The target is a bacterial transposase, possibly just one domain of it.

Target sequence: MSIRYSQDFKDSLVKLHQEGRSLKSLAEEFGPSKDSIAIWVKQATPVMIQGRSKTFKDVKQLDKRLAILEEENEILSRIA

Starting antibody Fv, numbered sequentially along each chain: VH: EVQLVESGGGLVQPGGSLRLSCAASGFTFSDYGMSWVRQAPGKGLEWVSVILEYDIINYADSVKGRFTISRHNSKNTLYLQMNSLRAEDTAVYYCARRDDHIDVWGQGTTVTVSS VL: DIVMTQSPSFLSASVGDRVTITCRASQGIKDFSLAWYQQKPGKAPKLLIYAADKLQSGVPSRFSGSGSGTEFTLTISSLQPEDFATYYCQQNYDMLRLTFGQGTKLEIK

Folding the sequences together gives this model.
């Protein structure tokens, strides 16, 4: 059974990592796996899209919307 | 025993290219962030680049656009591709392992950029 | 970038002296993010102090660290001949943009 963590807790670990704590030492002290913390860090890290700063979470949302639109376009192409 | 061994240094002309390698042993390479740190003759330490264990990368402004850090986890190897080399890039280049801080350093490999 | 400024840049002292080296950060940083390194001529640096005041394993107890915010110190309580080296402070408060102080060269009289 997976452990659920509050967003505030995740944000705190991300901040500690950004301030120099290793993923390994955070996992040892606080409990979440290194891989979980890495995911949370990536989701909080800005990337540039169309000249704007976006987080990994924002990019993931855009990818999901793109996949939906591509599927709809394929269906419309078959009807036409 | 934890070891980092750099290689690939040498003499190169300005504008040239060189690729540094760092062979890691004695630890789970993929669990650690890695850095390159350089030291010009008679000067202090200068951070060059970092690659974290989840592949987030950054560079010092002085090398951005010219140097590329990469890693190959199954080979336990860190790389630094150096292009458009300048005289001011002349230094000993250290491979460095990061836990909370840099805790292991290699012996360094010397890069000399000279006509 | 967070600029780390050490003072003094150069220090000469006798065996047995108490030596203090200061590192100033251009902005406040967390104590956890501050480390001290020793480098002997021709060798790679070695971690001495991490998290501002924690002694790395194998480092003699005559070394200690203190400070917070923007001012940090490295102290050698009784200088030994083997302590001839250059000392660097280093911050990783920005985990993607590390910086070192310019170094303090310690000579033994």
């Amino acid at each position: 059974m997976s452990i659920r963590y509050s967003q505030d807790f995740k944000d705190s670990l991300v901040k500690l990592h950004q301030e120099g704590r290793s993923l390994k030492s955070l996992a040892e002290e606080f409990g979440p796996s290194k891989d979980s913390i890495a995911i949370w860090v990536k989701q909080a890290t800005p990337v540039m899209i169309q000249g704007r700063s976006k987080t990994f979470k924002d990019v993931k949302q855009l990818d999901k919307r793109l996949a939906i639109l591509e599927e709809e376009n394929e269906i419309l192409s078959r009807i036409a | 025993e934890v070891q980092l061994v750099e290689s690939g240094g040498g003499l190169v002309q300005p504008g040239g290219s060189l690729r540094l390698s760092c062979a890691a042993s004695g630890f789970t390479f993929s669990d650690y962030g890695m850095s390159w740190v350089r030291q010009a003759p008679g000067k202090g330490l200068e951070w060059v680049s970092v690659i974290l264990e989840y592949d987030i990368i950054n560079y010092a402004d002085s090398v951005k656009g010219r140097f590329t850090i990469s890693r190959h986890n199954s080979k336990n190897t860190l790389y630094l591709q150096m292009n458009s080399l300048r005289a001011e890039d002349t230094a000993v280049y250290y491979c460095a392992r990061r836990d909370d801080h840099i805790d292991v350093w290699g012996q360094g490999t010397t890069v000399t950029v000279s006509s | 970038d967070i600029v780390m400024t050490q003072s003094p840049s150069f220090l000469s002292a006798s065996v047995g002296d108490r030596v203090t080296i200061t590192c100033r950060a251009s902005q406040g940083i967390k104590d956890f993010s501050l480390a001290w390194y020793q480098q002997k001529p021709g060798k790679a640096p070695k971690l001495l102090i991490y998290a501002a005041d924690k002694l790395q394993s194998g480092v003699p107890s005559r070394f200690s660290g203190s400070g917070s915010g923007t001012e940090f110190t490295l102290t050698i309580s009784s200088l030994q001949p083997e302590d001839f080296a250059t000392y660097y402070c280093q911050q990783n408060y920005d985990m993607l943009r590390l910086t070192f102080g310019q170094g303090t060269k310690l000579e033994i009289k």

All structures and binding effects described here are predicted by computation, and none has been measured in a laboratory.

## Candidate 1: heavy-chain Leu52 and Asp100

Heavy-chain Leu52 to Ile, together with heavy-chain Asp100 to Asn, comes out behind the starting design in the prediction. Leu52, in CDR-H2, only grazes target His17. Asp100, in CDR-H3, forms a salt bridge with target Arg21 and hydrogen bonds with target Ser22 and Ser25. The variant cannot be placed reliably on the target. Losing the charge that pairs with Arg21 is a plausible cause, but neither replacement is tested alone.

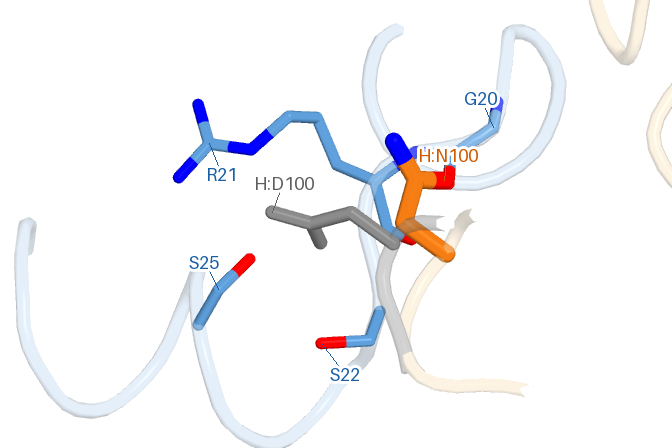
Heavy-chain Asp100 to Asn is overlaid on the earlier pose, with the old side chain gray, the new one orange, and target Gly20, Arg21, Ser22 and Ser25 blue. The close-ups each come from a single predicted structure, whose polar contacts are dashed; only those that persist from model to model count as bonds in the text.

## Candidate 2: light-chain Lys30

Light-chain Lys30 to Arg is computed to be favorable, and this design becomes the current lead. Either side chain at this CDR-L1 position forms a salt bridge with target Glu19, but only lysine shows a close approach to the like-charged target Lys15. Light-chain Phe32 also gains contacts with target Leu16 and Glu19, while heavy-chain Asp31 loses its packing against target Lys34. Arginine may serve Glu19 while holding its more diffuse charge clear of Lys15.

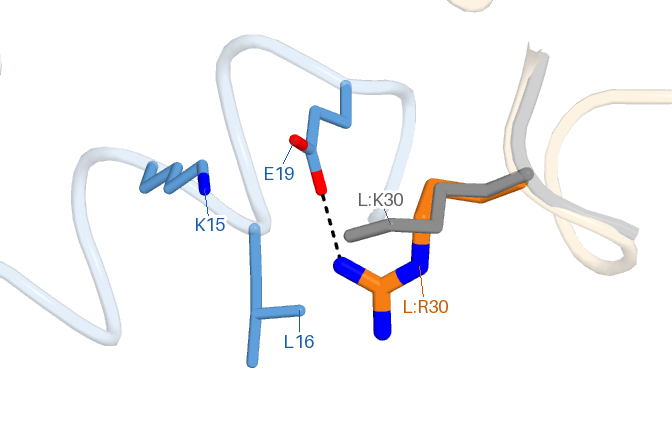
Light-chain Lys30 to Arg is shown with target Lys15, Leu16 and Glu19.

## Candidate 3: heavy-chain Ile56

Heavy-chain Ile56 to Gln is superior by the score and joins light-chain Arg30 in the current lead. Ile56, in CDR-H2, rests against target Thr45 in the starting model but has no consistent contact in candidate 2. Glutamine only brushes Thr45, so the contacts do not explain the gain. A polar amide may simply suit the edge of the interface better.

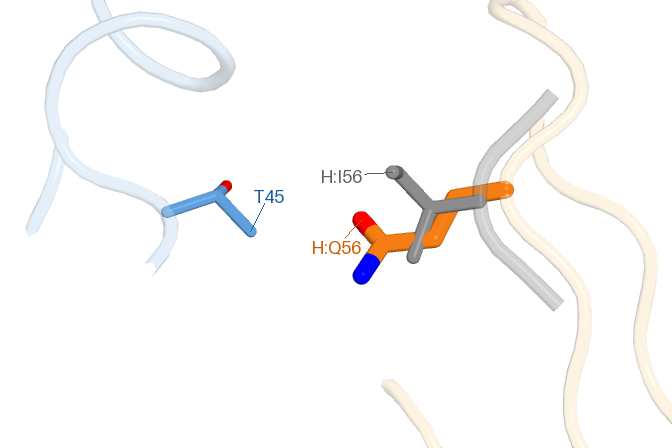
Heavy-chain Ile56 to Gln appears beside target Thr45.

## Candidate 4: light-chain Arg30

With light-chain Arg30 to Leu, the design comes out far behind the current lead in the prediction. Arginine lies against target Glu19 and pairs with its carboxylate, whereas leucine's side chain offers neither a charge nor a hydrogen bond. No dependable binding pose emerges, which suggests that the salt bridge helps anchor CDR-L1.

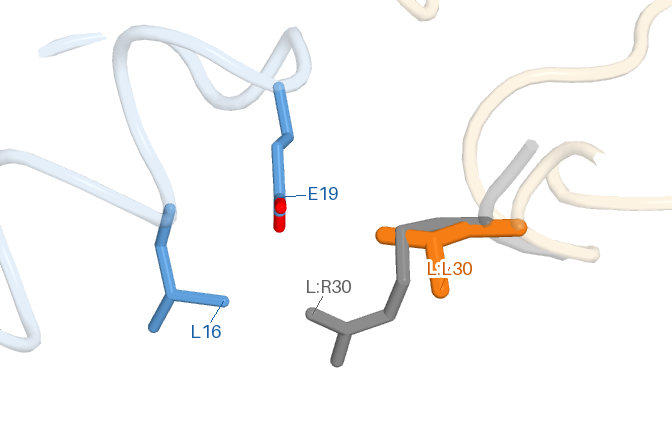
Light-chain Arg30 to Leu is drawn with target Leu16 and Glu19.

## Candidate 5: light-chain Arg30

Light-chain Arg30 to Tyr is computed to be strongly unfavorable. Tyrosine can donate a hydrogen bond, but its rigid, neutral side chain cannot reproduce arginine's salt bridge to target Glu19. The modelled complex is too uncertain to show new contacts, so blaming the missing charge remains an inference.

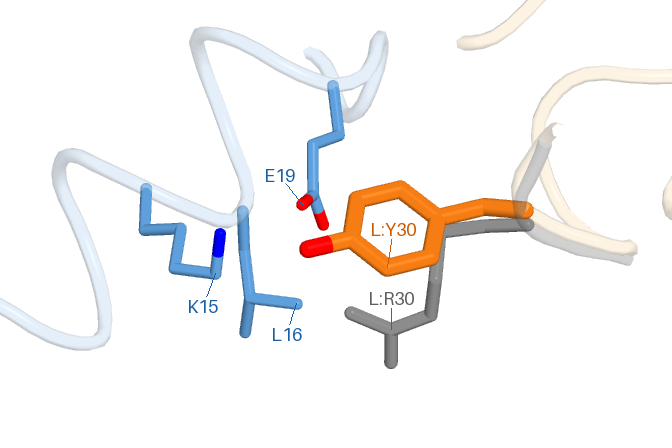
Light-chain Arg30 to Tyr is laid onto the earlier pose near target Lys15, Leu16 and Glu19.

## Candidate 6: light-chain Ser33

By the score, light-chain Ser33 to Trp is far inferior to the current lead. The small CDR-L1 serine hydrogen bonds to the backbone of target Glu19. Tryptophan instead spreads across target Glu19, Gly20 and Arg21, and the antibody shifts position.

Heavy-chain Arg98 gains a hydrogen bond to the target Gly20 backbone, but heavy-chain Tyr54 loses both its hydrogen bond and its packing with target His17, and heavy-chain Tyr32 leaves target Lys24. The bulky indole seems to fit only at the expense of contacts on the other chain.

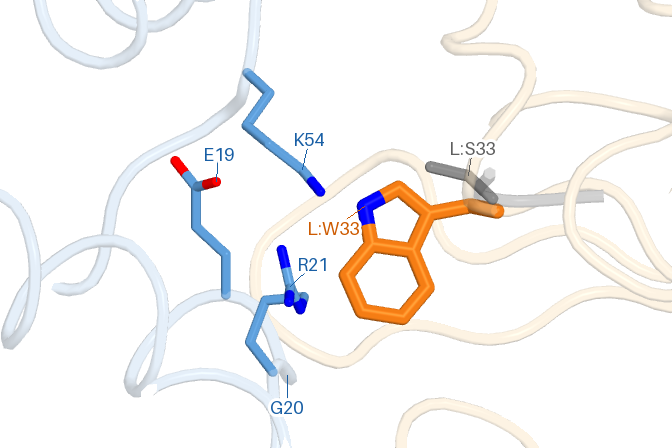
Light-chain Ser33 to Trp is shown with target Glu19, Gly20, Arg21 and Lys54, the old binder superimposed on the new pose.

## Candidate 7: heavy-chain Asp31 and light-chain Asp94

Pairing heavy-chain Asp31 to Tyr with light-chain Asp94 to Asn is computed to be highly unfavorable. In CDR-H1, Tyr31 leans on target Lys34 where aspartate made a salt bridge. In CDR-L3, Asp94 skims target Gln18, and asparagine extends that faint contact to Glu19 and Gly20.

Light-chain Met95 picks up target Gly20, but target Glu19 loses its backbone hydrogen bond with light-chain Ser33 and its packing with light-chain Tyr93. The lost salt bridge and the disturbance around Glu19 could both matter, and the effects of the replacements cannot be separated.

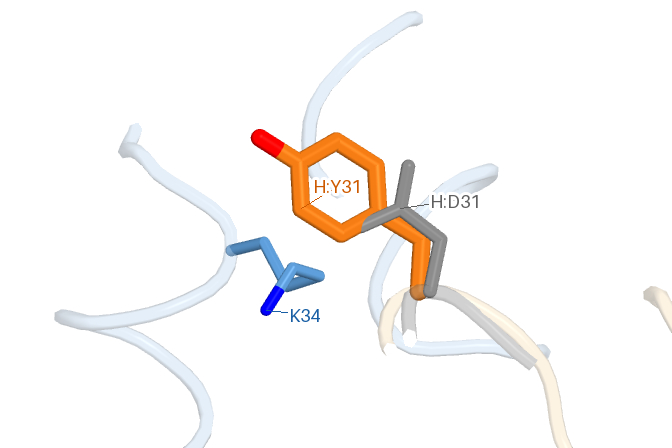
Heavy-chain Asp31 to Tyr appears next to target Lys34.

## Candidate 8: heavy-chain Tyr32 and Glu53

Heavy-chain Tyr32 to Glu plus heavy-chain Glu53 to Tyr comes out far behind in the prediction. In the current lead, Tyr32 of CDR-H1 lies against target Lys24, while Glu53 of CDR-H2 contacts target Leu23 and hydrogen bonds to its backbone. A glutamate near Lys24 looks reasonable on charge alone, yet the variant has no trustworthy pose. Either replacement, or both, could be responsible.

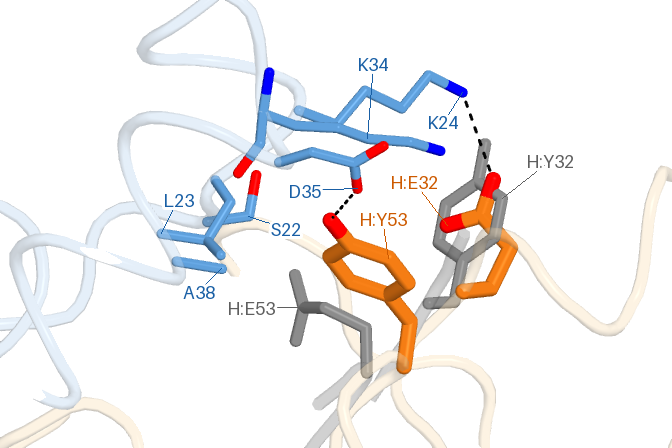
Heavy-chain Glu53 to Tyr and Tyr32 to Glu are drawn with target Ser22, Leu23, Lys24, Lys34, Asp35 and Ala38.

## Candidate 9: heavy-chain Glu53

On its own, heavy-chain Glu53 to Ile is markedly inferior by the score. Isoleucine might seem a natural neighbor for target Leu23, but its side chain cannot accept the backbone hydrogen bond that glutamate does. The antibody's placement becomes uncertain, hinting that this position needs a flexible polar acceptor more than hydrophobic bulk.

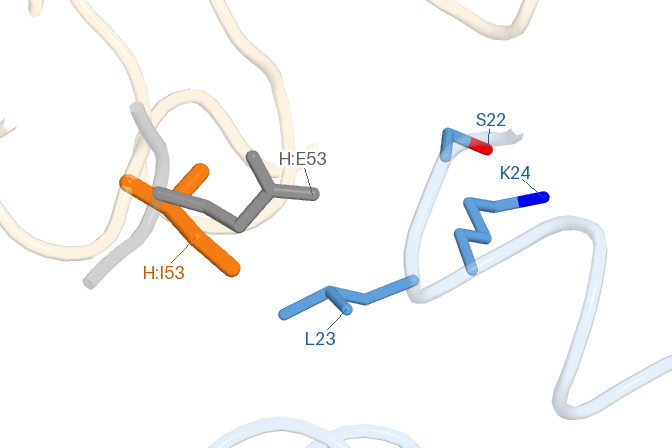
Heavy-chain Glu53 to Ile is shown beside target Ser22, Leu23 and Lys24.

## Candidate 10: light-chain Phe32

Light-chain Phe32 to Leu comes out behind in the prediction by a wide margin. The CDR-L1 ring spans target Leu16, Glu19 and Arg21, whereas leucine reaches only Glu19. Heavy-chain Tyr32 also loses contact with target Lys24. Hydrophobicity alone appears insufficient here, probably because a broad, flat ring covers this patch better.

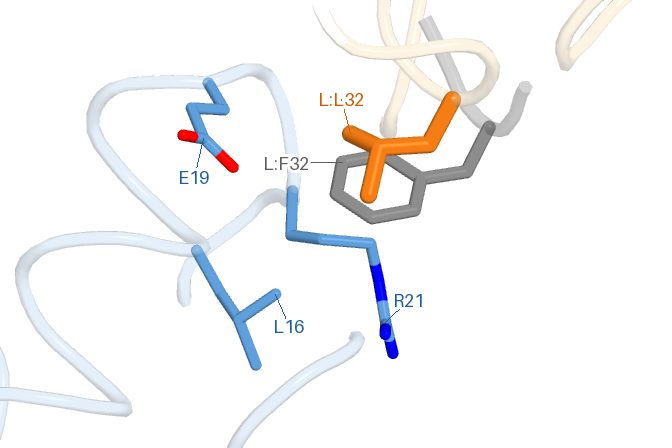
Light-chain Phe32 to Leu appears with target Leu16, Glu19 and Arg21.

## Candidate 11: heavy-chain Tyr54

The replacement of heavy-chain Tyr54 to Arg is computed to be very unfavorable. This CDR-H2 tyrosine hydrogen bonds to target His17 and nestles among His17, Leu23 and Val41. With arginine, no convincing complex is found. A likely reason is that a charged group is poorly suited to a largely nonpolar patch, where tyrosine supplies both a ring and a hydroxyl.

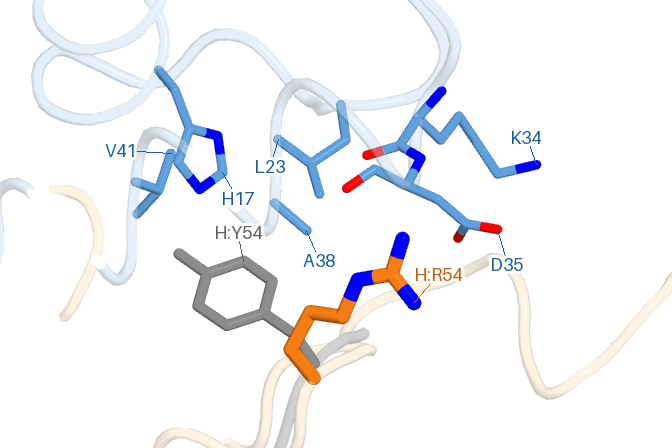
Heavy-chain Tyr54 to Arg is overlaid on the earlier pose with target His17, Leu23, Lys34, Asp35, Ala38 and Val41.

## Candidate 12: light-chain Arg30

Light-chain Arg30 to Asn is greatly inferior by the score. Asparagine still reaches target Glu19, but with a hydrogen bond in place of the salt bridge, and light-chain Phe32 loses its contacts with target Leu16 and Glu19. Taken with the leucine and tyrosine results, this suggests that position 30 needs a long, positive side chain, and that polarity alone is not enough.

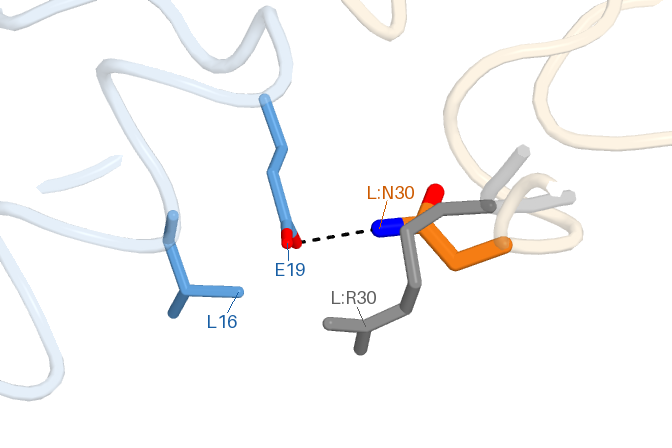
Light-chain Arg30 to Asn is drawn beside target Leu16 and Glu19.

## Candidate 13: light-chain Arg30 and Asn92

In the prediction, light-chain Arg30 to Leu combined with light-chain Asn92 to Tyr comes out far behind. Leucine again removes the charge facing target Glu19, while Asn92, in CDR-L3, has only marginal contact with target Glu19 and Gly20 to lose. The new pose is unreliable. Since Leu30 alone already does badly, we learn only that Tyr92 does not rescue it.

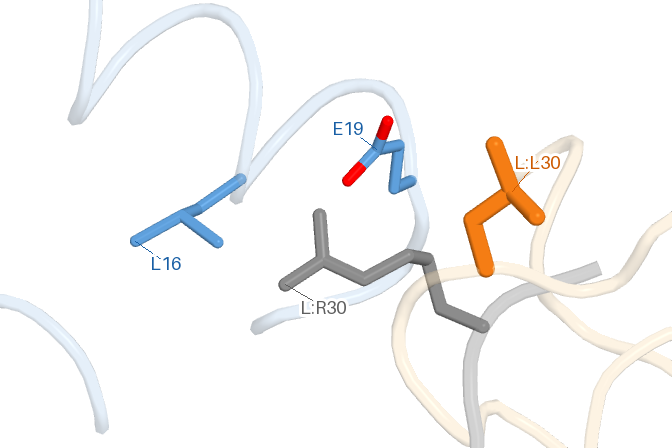
Light-chain Arg30 to Leu is superimposed on the earlier pose near target Leu16 and Glu19.

## Candidate 14: heavy-chain Asp55 and light-chain Met95

Heavy-chain Asp55 to Glu with light-chain Met95 to Tyr comes out ahead in the prediction, and both enter the current lead. Neither acid at position 55 of CDR-H2 makes a lasting target contact. In CDR-L3, tyrosine sits against target His17 and Gln18 as methionine does, keeping the backbone-to-backbone hydrogen bond with Gln18. A ring may offer a firmer surface, but the unchanged contacts do not explain the gain, and neither replacement can be credited alone.

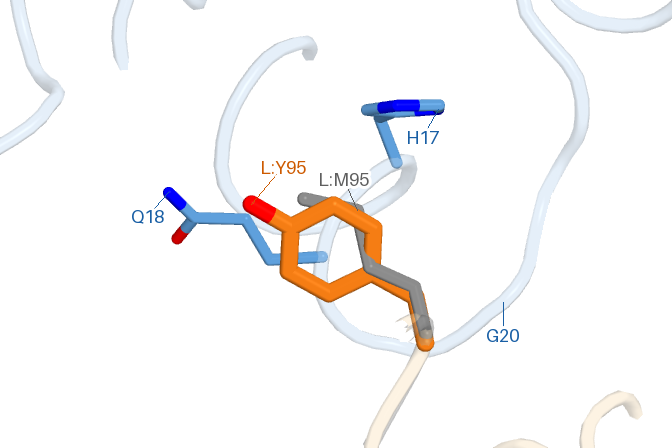
Light-chain Met95 to Tyr is shown with target His17, Gln18 and Gly20.

## Candidate 15: light-chain Tyr93 and Tyr95

Together, light-chain Tyr93 to Asn and light-chain Tyr95 to Asp are computed to be strongly unfavorable. In the current lead, Tyr93 covers target Glu19, and Tyr95 covers target His17 and Gln18. The variant cannot be positioned with confidence. Smaller side chains probably give up much of this CDR-L3 packing, and aspartate may add repulsion near Glu19, though each replacement's share is unknown.

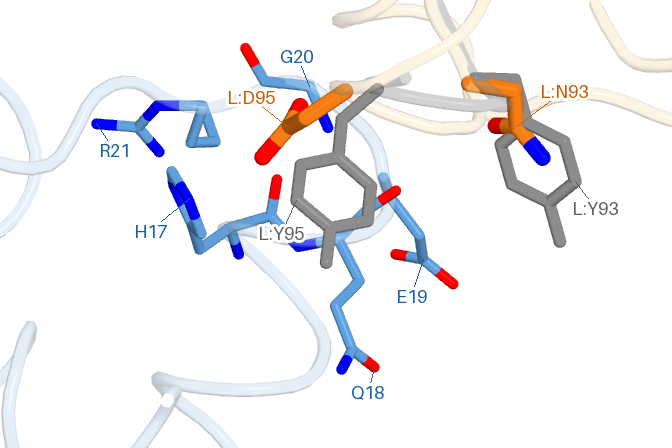
Light-chain Tyr95 to Asp and Tyr93 to Asn are laid onto the earlier pose with target His17, Gln18, Glu19, Gly20 and Arg21.

## The resulting design

Candidate 14 is the best overall and comes out far ahead of the start in the prediction, with moderate confidence in its modelled interface. It carries heavy-chain Asp55 to Glu and Ile56 to Gln, plus light-chain Lys30 to Arg and Met95 to Tyr.

Final sequence: VH: EVQLVESGGGLVQPGGSLRLSCAASGFTFSDYGMSWVRQAPGKGLEWVSVILEYEQINYADSVKGRFTISRHNSKNTLYLQMNSLRAEDTAVYYCARRDDHIDVWGQGTTVTVSS VL: DIVMTQSPSFLSASVGDRVTITCRASQGIRDFSLAWYQQKPGKAPKLLIYAADKLQSGVPSRFSGSGSGTEFTLTISSLQPEDFATYYCQQNYDYLRLTFGQGTKLEIK

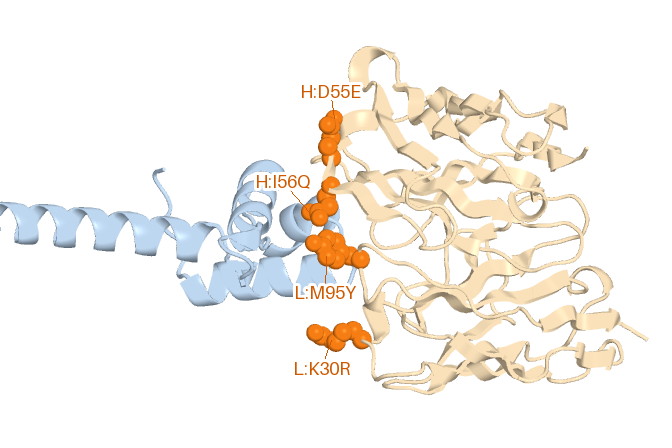
The whole final complex has the target in pale blue, the binder in pale orange, and side chains that differ from the start as orange spheres.

## What this target wants

On the light chain, the predictions favor surrounding target Glu19 with a long positive side chain at 30, preferably arginine, an aromatic ring at 32 and a small hydrogen-bonding residue at 33. Tyrosines at 93 and 95 cover target His17 through Glu19, though their support comes only from paired replacements.

On the heavy chain, they favor Tyr54 against target His17, Leu23 and Val41, and Glu53 beside target Leu23. Paired replacements more tentatively support acids at 31 and 100, facing target Lys34 and Arg21, and a ring at 32 against target Lys24. Heavy-chain Asp99 hydrogen bonds to target Ser22 but is untested, and peripheral positions 55 and 56 accept polar replacements.

The predictions argue against neutralizing salt bridges, exchanging interface rings for smaller or charged side chains, making heavy-chain position 53 hydrophobic, or crowding light-chain position 33.